Student: The target is a bacterial sulfite oxidase-like oxidoreductase: MDRNIPPGQQFIKQFPVRTAESEPTSIDPKTWTVKITGLVERPVTFGFDEIQAMDTVQVKGDFHCVETWSVPDNLWKGVKVKDLLDKVAIEEKAGYAMVKSWGGYDSDVDLEVLMSDETILAWERNGKPLEPEHGYPLRLIIPSRYAYKSVKWVIEIELMENDRPGYWEKRGYHRRADVWAEERFEK

The starting design is a 66-residue minibinder: QPPEYLDDSKLYDDGEFKIYLVRYRGKYGYMYIRRDGSKIFYTEADDLDEIKEYANNFIEYLKRRR

The predicted pose of the binder on its target:
Amino acid sequence: MDRNIPPGQQFIKQFPVRTAESEPTSIDPKTWTVKITGLVERPVTFGFDEIQAMDTVQVKGDFHCVETWSVPDNLWKGVKVKDLLDKVAIEEKAGYAMVKSWGGYDSDVDLEVLMSDETILAWERNGKPLEPEHGYPLRLIIPSRYAYKSVKWVIEIELMENDRPGYWEKRGYHRRADVWAEERFEK
Amino acid sequence: QPPEYLDDSKLYDDGEFKIYLVRYRGKYGYMYIRRDGSKIFYTEADDLDEIKEYANNFIEYLKRRR
């Protein structure tokens, strides 16, 4: 009764690795940073230790792949992206963000979605640190969007006025990726 | 290390998406290739039949949307 599944999805037992880009050649949590740039008064850099010292949250969220499989029963631990962005003086005209990965992968996200309560930068899943291949130390998690929006190895959030397509969006994937509206591909 | 194609690995080809069964780091998965040559692969499970099922569900979606 309480478990809804988005249109066209089926639950699976595994948490598959999706790879569009190689994982980082090295990961040092002590030196990992996330930079907030673009339409901000001043760029701000947060260290991973600083992020972990913020009020953490645990969010239950199913993980939905645009290729029709979903992983149920995830408990993500991290920080709300809105709590990170609230520490930054974002310009009023910002409407979108490009979330960028260490290896050059990126995805564009509506700022309202990025600032929503469901959206976190996570470092744990189900009580364990994320495996490196799943985005350790920091993965963007947006349960209401297809997983190509859940950028692994996050190093930068660039605030933008107008939407600019990220890696898969340039290749015809839907700009909003709303799982409940089944927004998989642009026409 | 790149994924290894399985024997008789092609599951689907409609000119826009090509889908193959692969093995990567000791697990089975599938890879799809877009018209522009870009690739995604997944490594999912120890059980090849499960991978085939997941790929076939996506293939049925691709056929339905056309």

Where do they meet?

Tutor: The site is mostly target loops, including Gln10 to Glu23 and Glu182 to Lys187, together with Glu67, the strand residues Thr68 and Trp69, and a helix carrying Trp168. The binder faces it mainly with its third and fourth strands and its helix. All structures and outcomes here are computed, not measured.

Student: What does Tyr30 to Leu do in the binder's third strand?

Tutor: It is predicted to be harmless, but no improvement, so the start remains the working design. Tyr30 lies against target Glu67 and hydrogen-bonds to it, whereas leucine finds no lasting partner. Binder Tyr32 and Glu50 also lose hydrogen bonds, but new contacts, such as binder Tyr54 against target Trp69, may compensate.

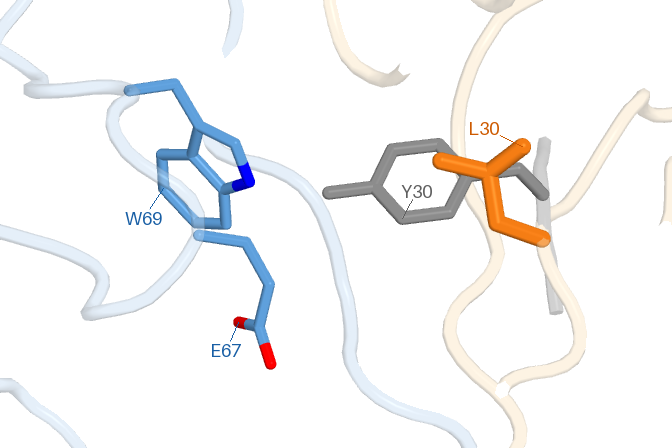
Tyr30 to Leu, with the old side chain gray, the new one orange, and target Glu67 and Trp69 blue. Here and below, any dashes link polar atoms that lie close in one sampled model; the discussion ignores those that don't recur across predictions.

Student: What about Tyr42 to Ile in the fourth strand, with Phe58 to Trp in the helix?

Tutor: The pair is predicted to stabilize the complex greatly, and both mutations enter the working design. Phe58 touches target Glu67 and bonds through its backbone to Thr68, while the larger tryptophan spreads across Glu67, Thr68 and Phe185. Ile42 gives up the tyrosine's contact with target Trp69 and only grazes Val17 to Thr19. Broader packing by tryptophan is a plausible cause, but neither mutation can take the credit alone.

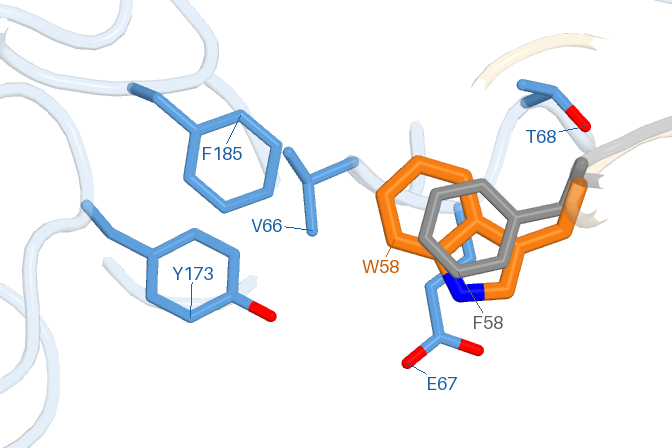
Phe58 to Trp, near target Glu67, Thr68 and Phe185.

Student: And Arg25 to Lys in a loop, with Phe41 to Val in the fourth strand?

Tutor: The predicted effect is neutral, and neither is kept. Lysine retains the salt bridge to target Glu23 but loses the one to Glu133. Position 41 trades packing against target Arg18, Ala20 and Trp168 for a backbone-to-backbone hydrogen bond with Thr19, so gains and losses may cancel.

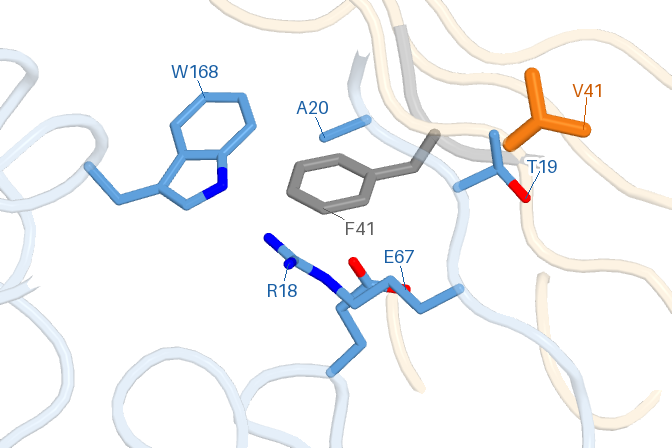
Phe41 to Val, near target Arg18, Thr19, Ala20 and Trp168.

Student: How does Tyr32 to Val fare in the third strand?

Tutor: It is predicted to be very harmful and is dropped. Tyr32 rests against target Glu67 and hydrogen-bonds to Glu67 and Tyr173. Valine, with neither the reach nor the hydroxyl, just brushes target Phe185. The binder shifts, and its Tyr30 loses hold of Glu67 too, suggesting that Tyr32 helps set the pose.

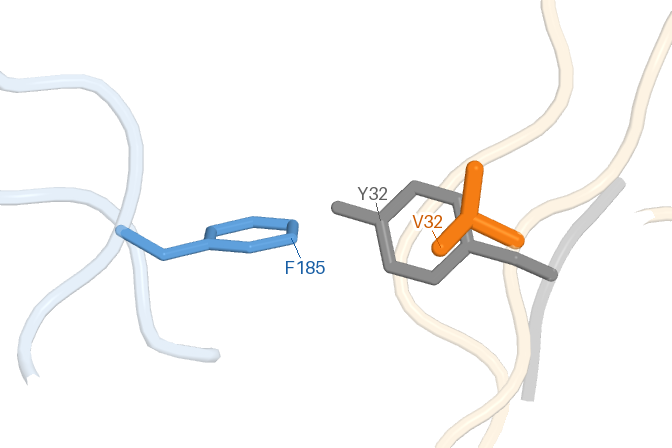
Tyr32 to Val near target Phe185, with the old binder laid onto the new pose.

Student: What happens with Tyr61 to Arg in the helix?

Tutor: This is predicted to destabilize the complex severely, so tyrosine stays. Its ring lies against target Thr68, Arg184 and Phe185. Arginine might lose that packing and bring positive charge near Arg184, but the variant's placement is too uncertain to read contacts from.

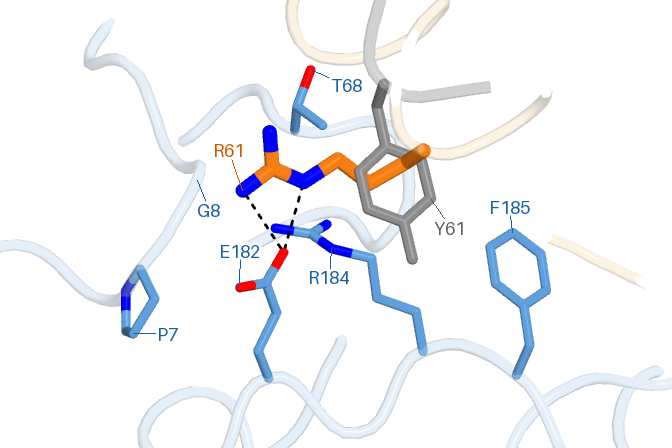
Tyr61 to Arg, with target Thr68, Glu182, Arg184 and Phe185.

Student: What does Phe41 to Val do by itself?

Tutor: Alone it is predicted to be helpful, and it joins the working design. The ring's packing again gives way to a backbone bond with target Thr19, while binder Tyr32 and Ile42 gain contact with target Arg18. Valine favors strand geometry, which may help the backbones pair. Why the benefit disappears alongside Lys25 is uncertain, though the lost salt bridge could contribute.

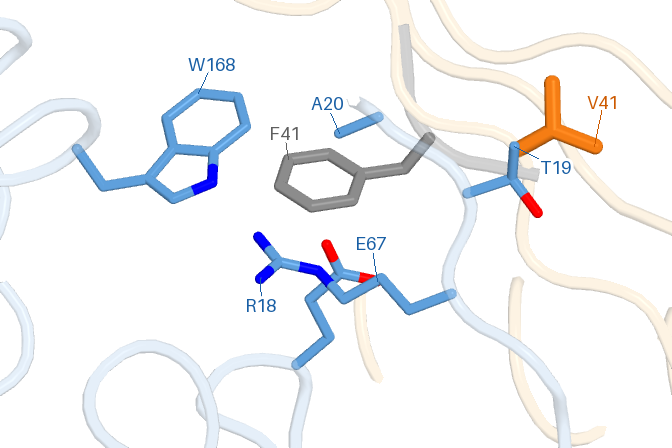
Phe41 to Val, beside target Arg18, Thr19, Ala20 and Trp168.

Student: And Glu50 to Tyr in the helix?

Tutor: It is predicted to make little difference and is not kept. Glutamate only skims target Gln14, and tyrosine settles against it, but covering this flexible polar side chain apparently adds little.

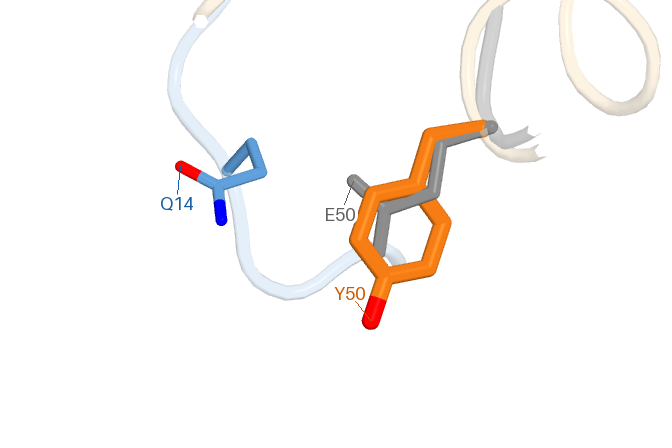
Glu50 to Tyr, beside target Gln14.

Student: What about Ile42 to Phe with Tyr61 to Ser?

Tutor: Together they are predicted to be very harmful, and both are discarded. Ile42 touches target Arg18, Glu67 and Trp69, of which phenylalanine keeps only Trp69. Ser61 hydrogen-bonds to target Arg184 but loses the ring's broad packing. That fits a need for a ring at 61, although either mutation could be responsible.

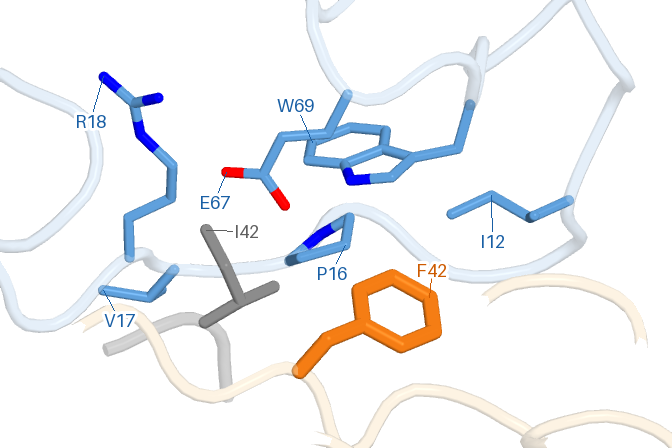
Ile42 to Phe, near target Arg18, Glu67 and Trp69.

Student: How about Asn57 to Gln in the helix?

Tutor: The mutation is predicted to be harmless, without benefit, so asparagine stays. Asn57 hydrogen-bonds to target Gln10, while the longer glutamine touches Gln10 and Thr68 and bonds to the latter. The added contacts do not explain the unchanged outcome.

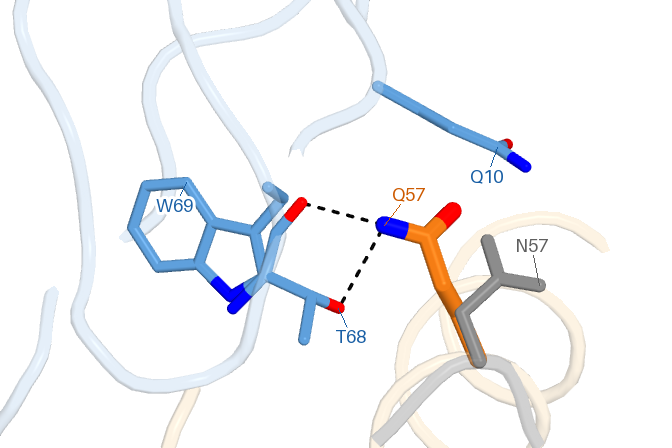
Asn57 to Gln, near target Gln10, Thr68 and Trp69.

Student: And Glu44 to Leu in the fourth strand, with Trp58 to Phe?

Tutor: This variant is predicted to destabilize the complex and is set aside. Position 44 exchanges contact with target Gln14 for a backbone bond with Val17. Phe58 keeps target Glu67 but no longer covers Thr68 or Phe185. The smaller ring is a reasonable suspect, though its effect is not isolated.

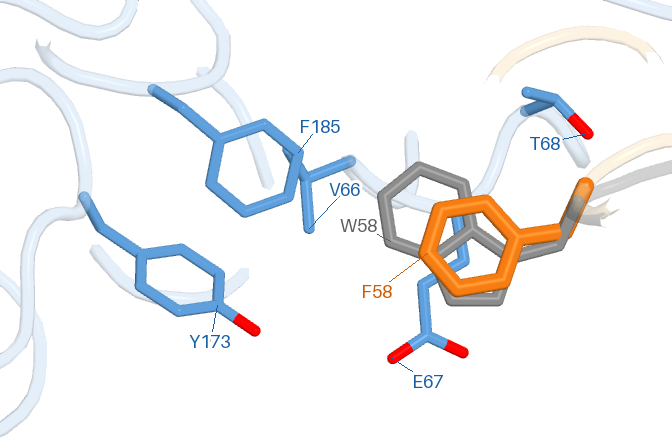
Trp58 to Phe, near target Glu67, Thr68 and Phe185.

Student: What does Arg65 to Tyr do at the end of the helix?

Tutor: It is predicted to be harmful, so arginine remains. Both side chains lean on target Phe185, and the contacts leave the difference unexplained.

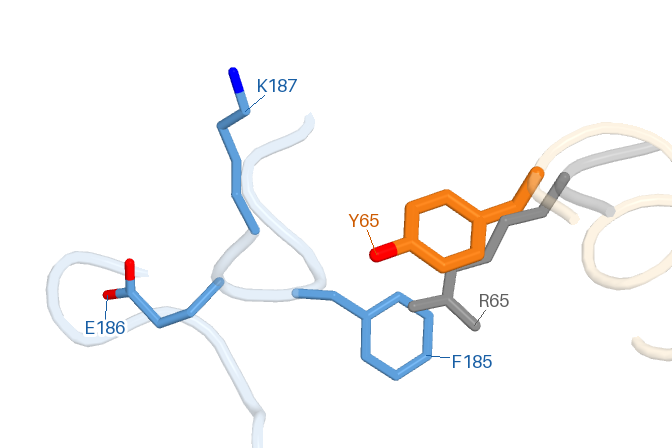
Arg65 to Tyr, near target Phe185, Glu186 and Lys187.

Student: What about Ile40 to Pro, in the loop before the fourth strand?

Tutor: Proline is predicted to stabilize the complex and is carried forward. Isoleucine contacts target Arg18, Ala20 and Trp168, whereas proline merely grazes Thr19 and Ala20. Binder Val41 now nestles against target Arg18 and Ala20, although binder Tyr32 loses its bonds to Arg18 and Glu67. Proline restricts the backbone, so it may help by positioning the neighboring strand.

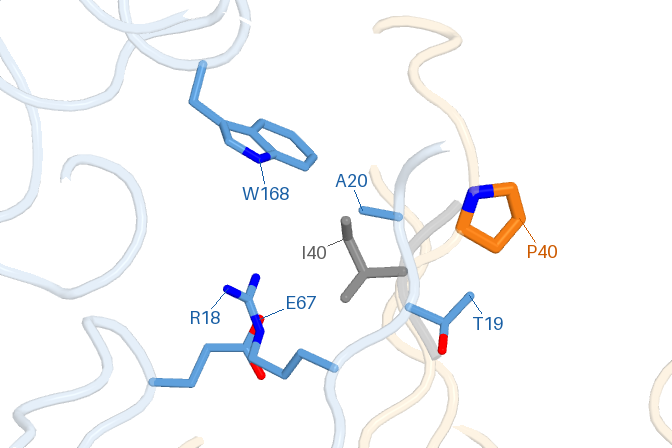
Ile40 to Pro, near target Arg18, Thr19, Ala20 and Trp168.

Student: And Glu44 to Met?

Tutor: It is predicted to be helpful and becomes part of the working design. By now Glu44 pairs its backbone with target Val17 and hydrogen-bonds to Thr19. Methionine gives up the Thr19 bond, keeps the pairing and adds packing against Val17, a natural partner for a flexible nonpolar chain. Binder Ile42 and Thr43 also gain hydrogen bonds to target Thr19 and Arg18, respectively, so the strand may sit better overall.

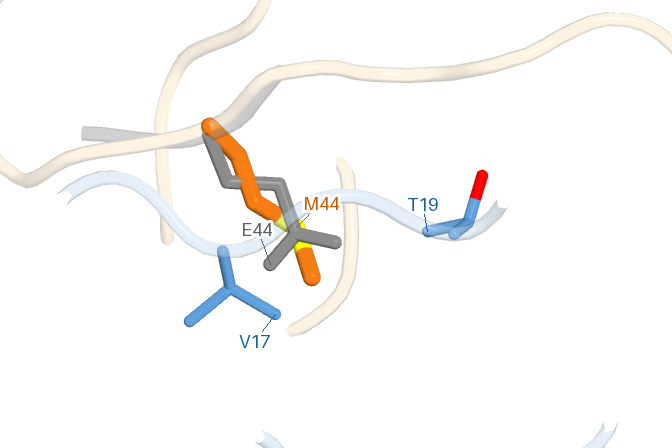
Glu44 to Met, beside target Val17 and Thr19.

Student: What does Arg25 to Lys do on its own?

Tutor: It is predicted to be harmless, with no gain, and arginine stays. The salt bridge to target Glu23 fades to a glancing contact, suggesting that this bridge matters little in the current design.

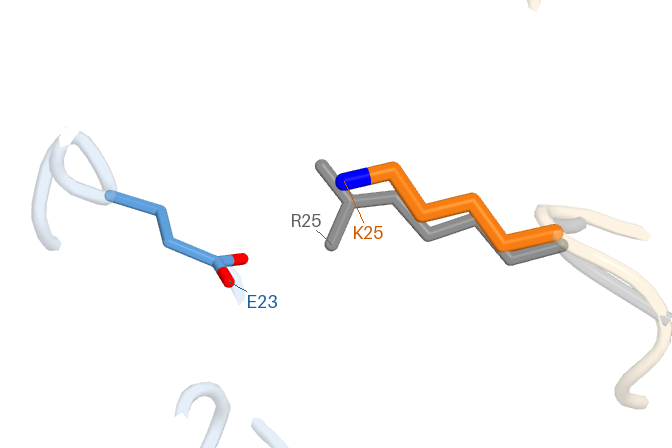
Arg25 to Lys, beside target Glu23.

Student: How about Lys39 to Arg, in the loop next to Pro40?

Tutor: No real change is predicted, so lysine is retained. It makes only faint contact with target Thr19, Ser22 and Tyr167. Arginine hydrogen-bonds to Ser22, but that may simply replace a bond to water.

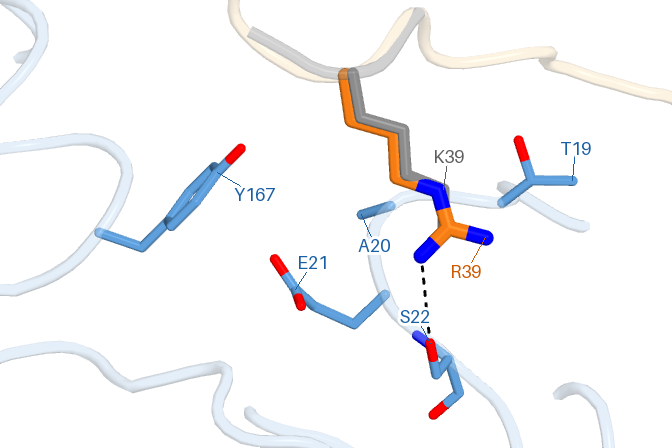
Lys39 to Arg, near target Thr19, Ser22 and Tyr167.

Student: And Ile42 to Tyr with Met44 to Ala?

Tutor: The combination is predicted to be harmful and is not adopted. Both positions keep their backbone pairing, with target Thr19 and Val17, but lose their packing against those residues. Binder Tyr30 and Thr43 also lose hydrogen bonds to target Trp69 and Arg18. Side-chain fit seems to matter beyond the pairing, though the two effects cannot be separated.

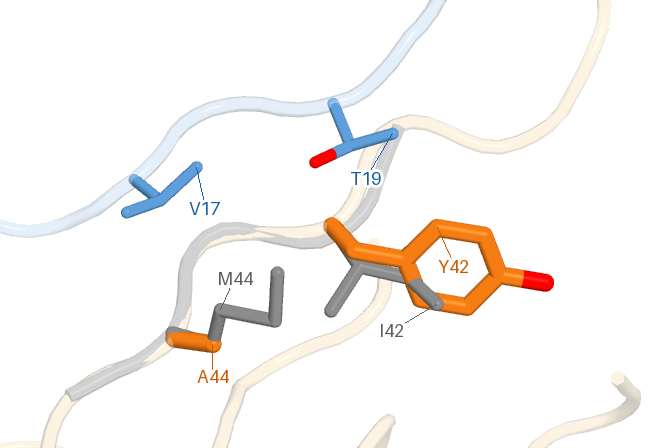
Ile42 to Tyr and Met44 to Ala, beside target Val17 and Thr19.

Student: Which design ranks highest overall?

Tutor: The one combining Ile40 to Pro, Phe41 to Val, Tyr42 to Ile, Glu44 to Met and Phe58 to Trp. Its interface is modelled with confidence, and it is predicted to form a far more stable complex than the start.

Its sequence is: QPPEYLDDSKLYDDGEFKIYLVRYRGKYGYMYIRRDGSKPVITMADDLDEIKEYANNWIEYLKRRR

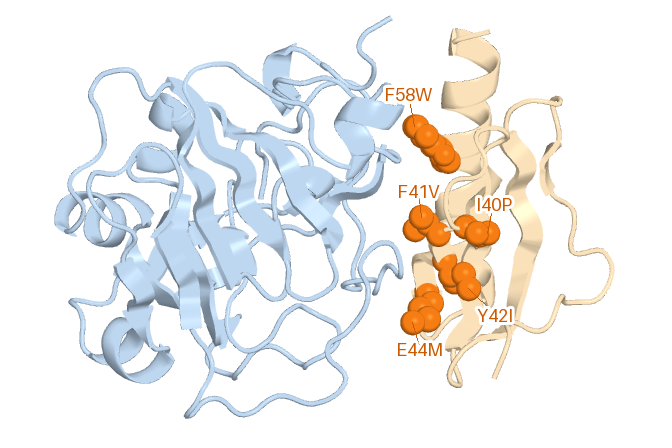
The whole final complex, with the target pale blue, the binder pale orange and the side chains that differ from the start as orange spheres.

Student: So what does this target want from a binder?

Tutor: The predictions favor a strand that pairs its backbone with target Val17 and Thr19. Binder Pro40, Val41 and Met44 each help as single mutations, which points to a rigid entry, a compact branched residue and a long nonpolar side chain against Val17. Isoleucine at 42 accompanies better outcomes than aromatic residues do, though only in paired mutations.

On the binder's helix, they favor large rings facing target Thr68 and Phe185, namely Tyr61 and probably Trp58, with arginine preferred to tyrosine at 65. In the third strand they favor keeping Tyr32, although its contacts change as the design develops.

The clearest things to avoid are valine at binder position 32 and losing the ring at 61. Extra contacts from binder positions 39, 50 and 57 bring no predicted gain.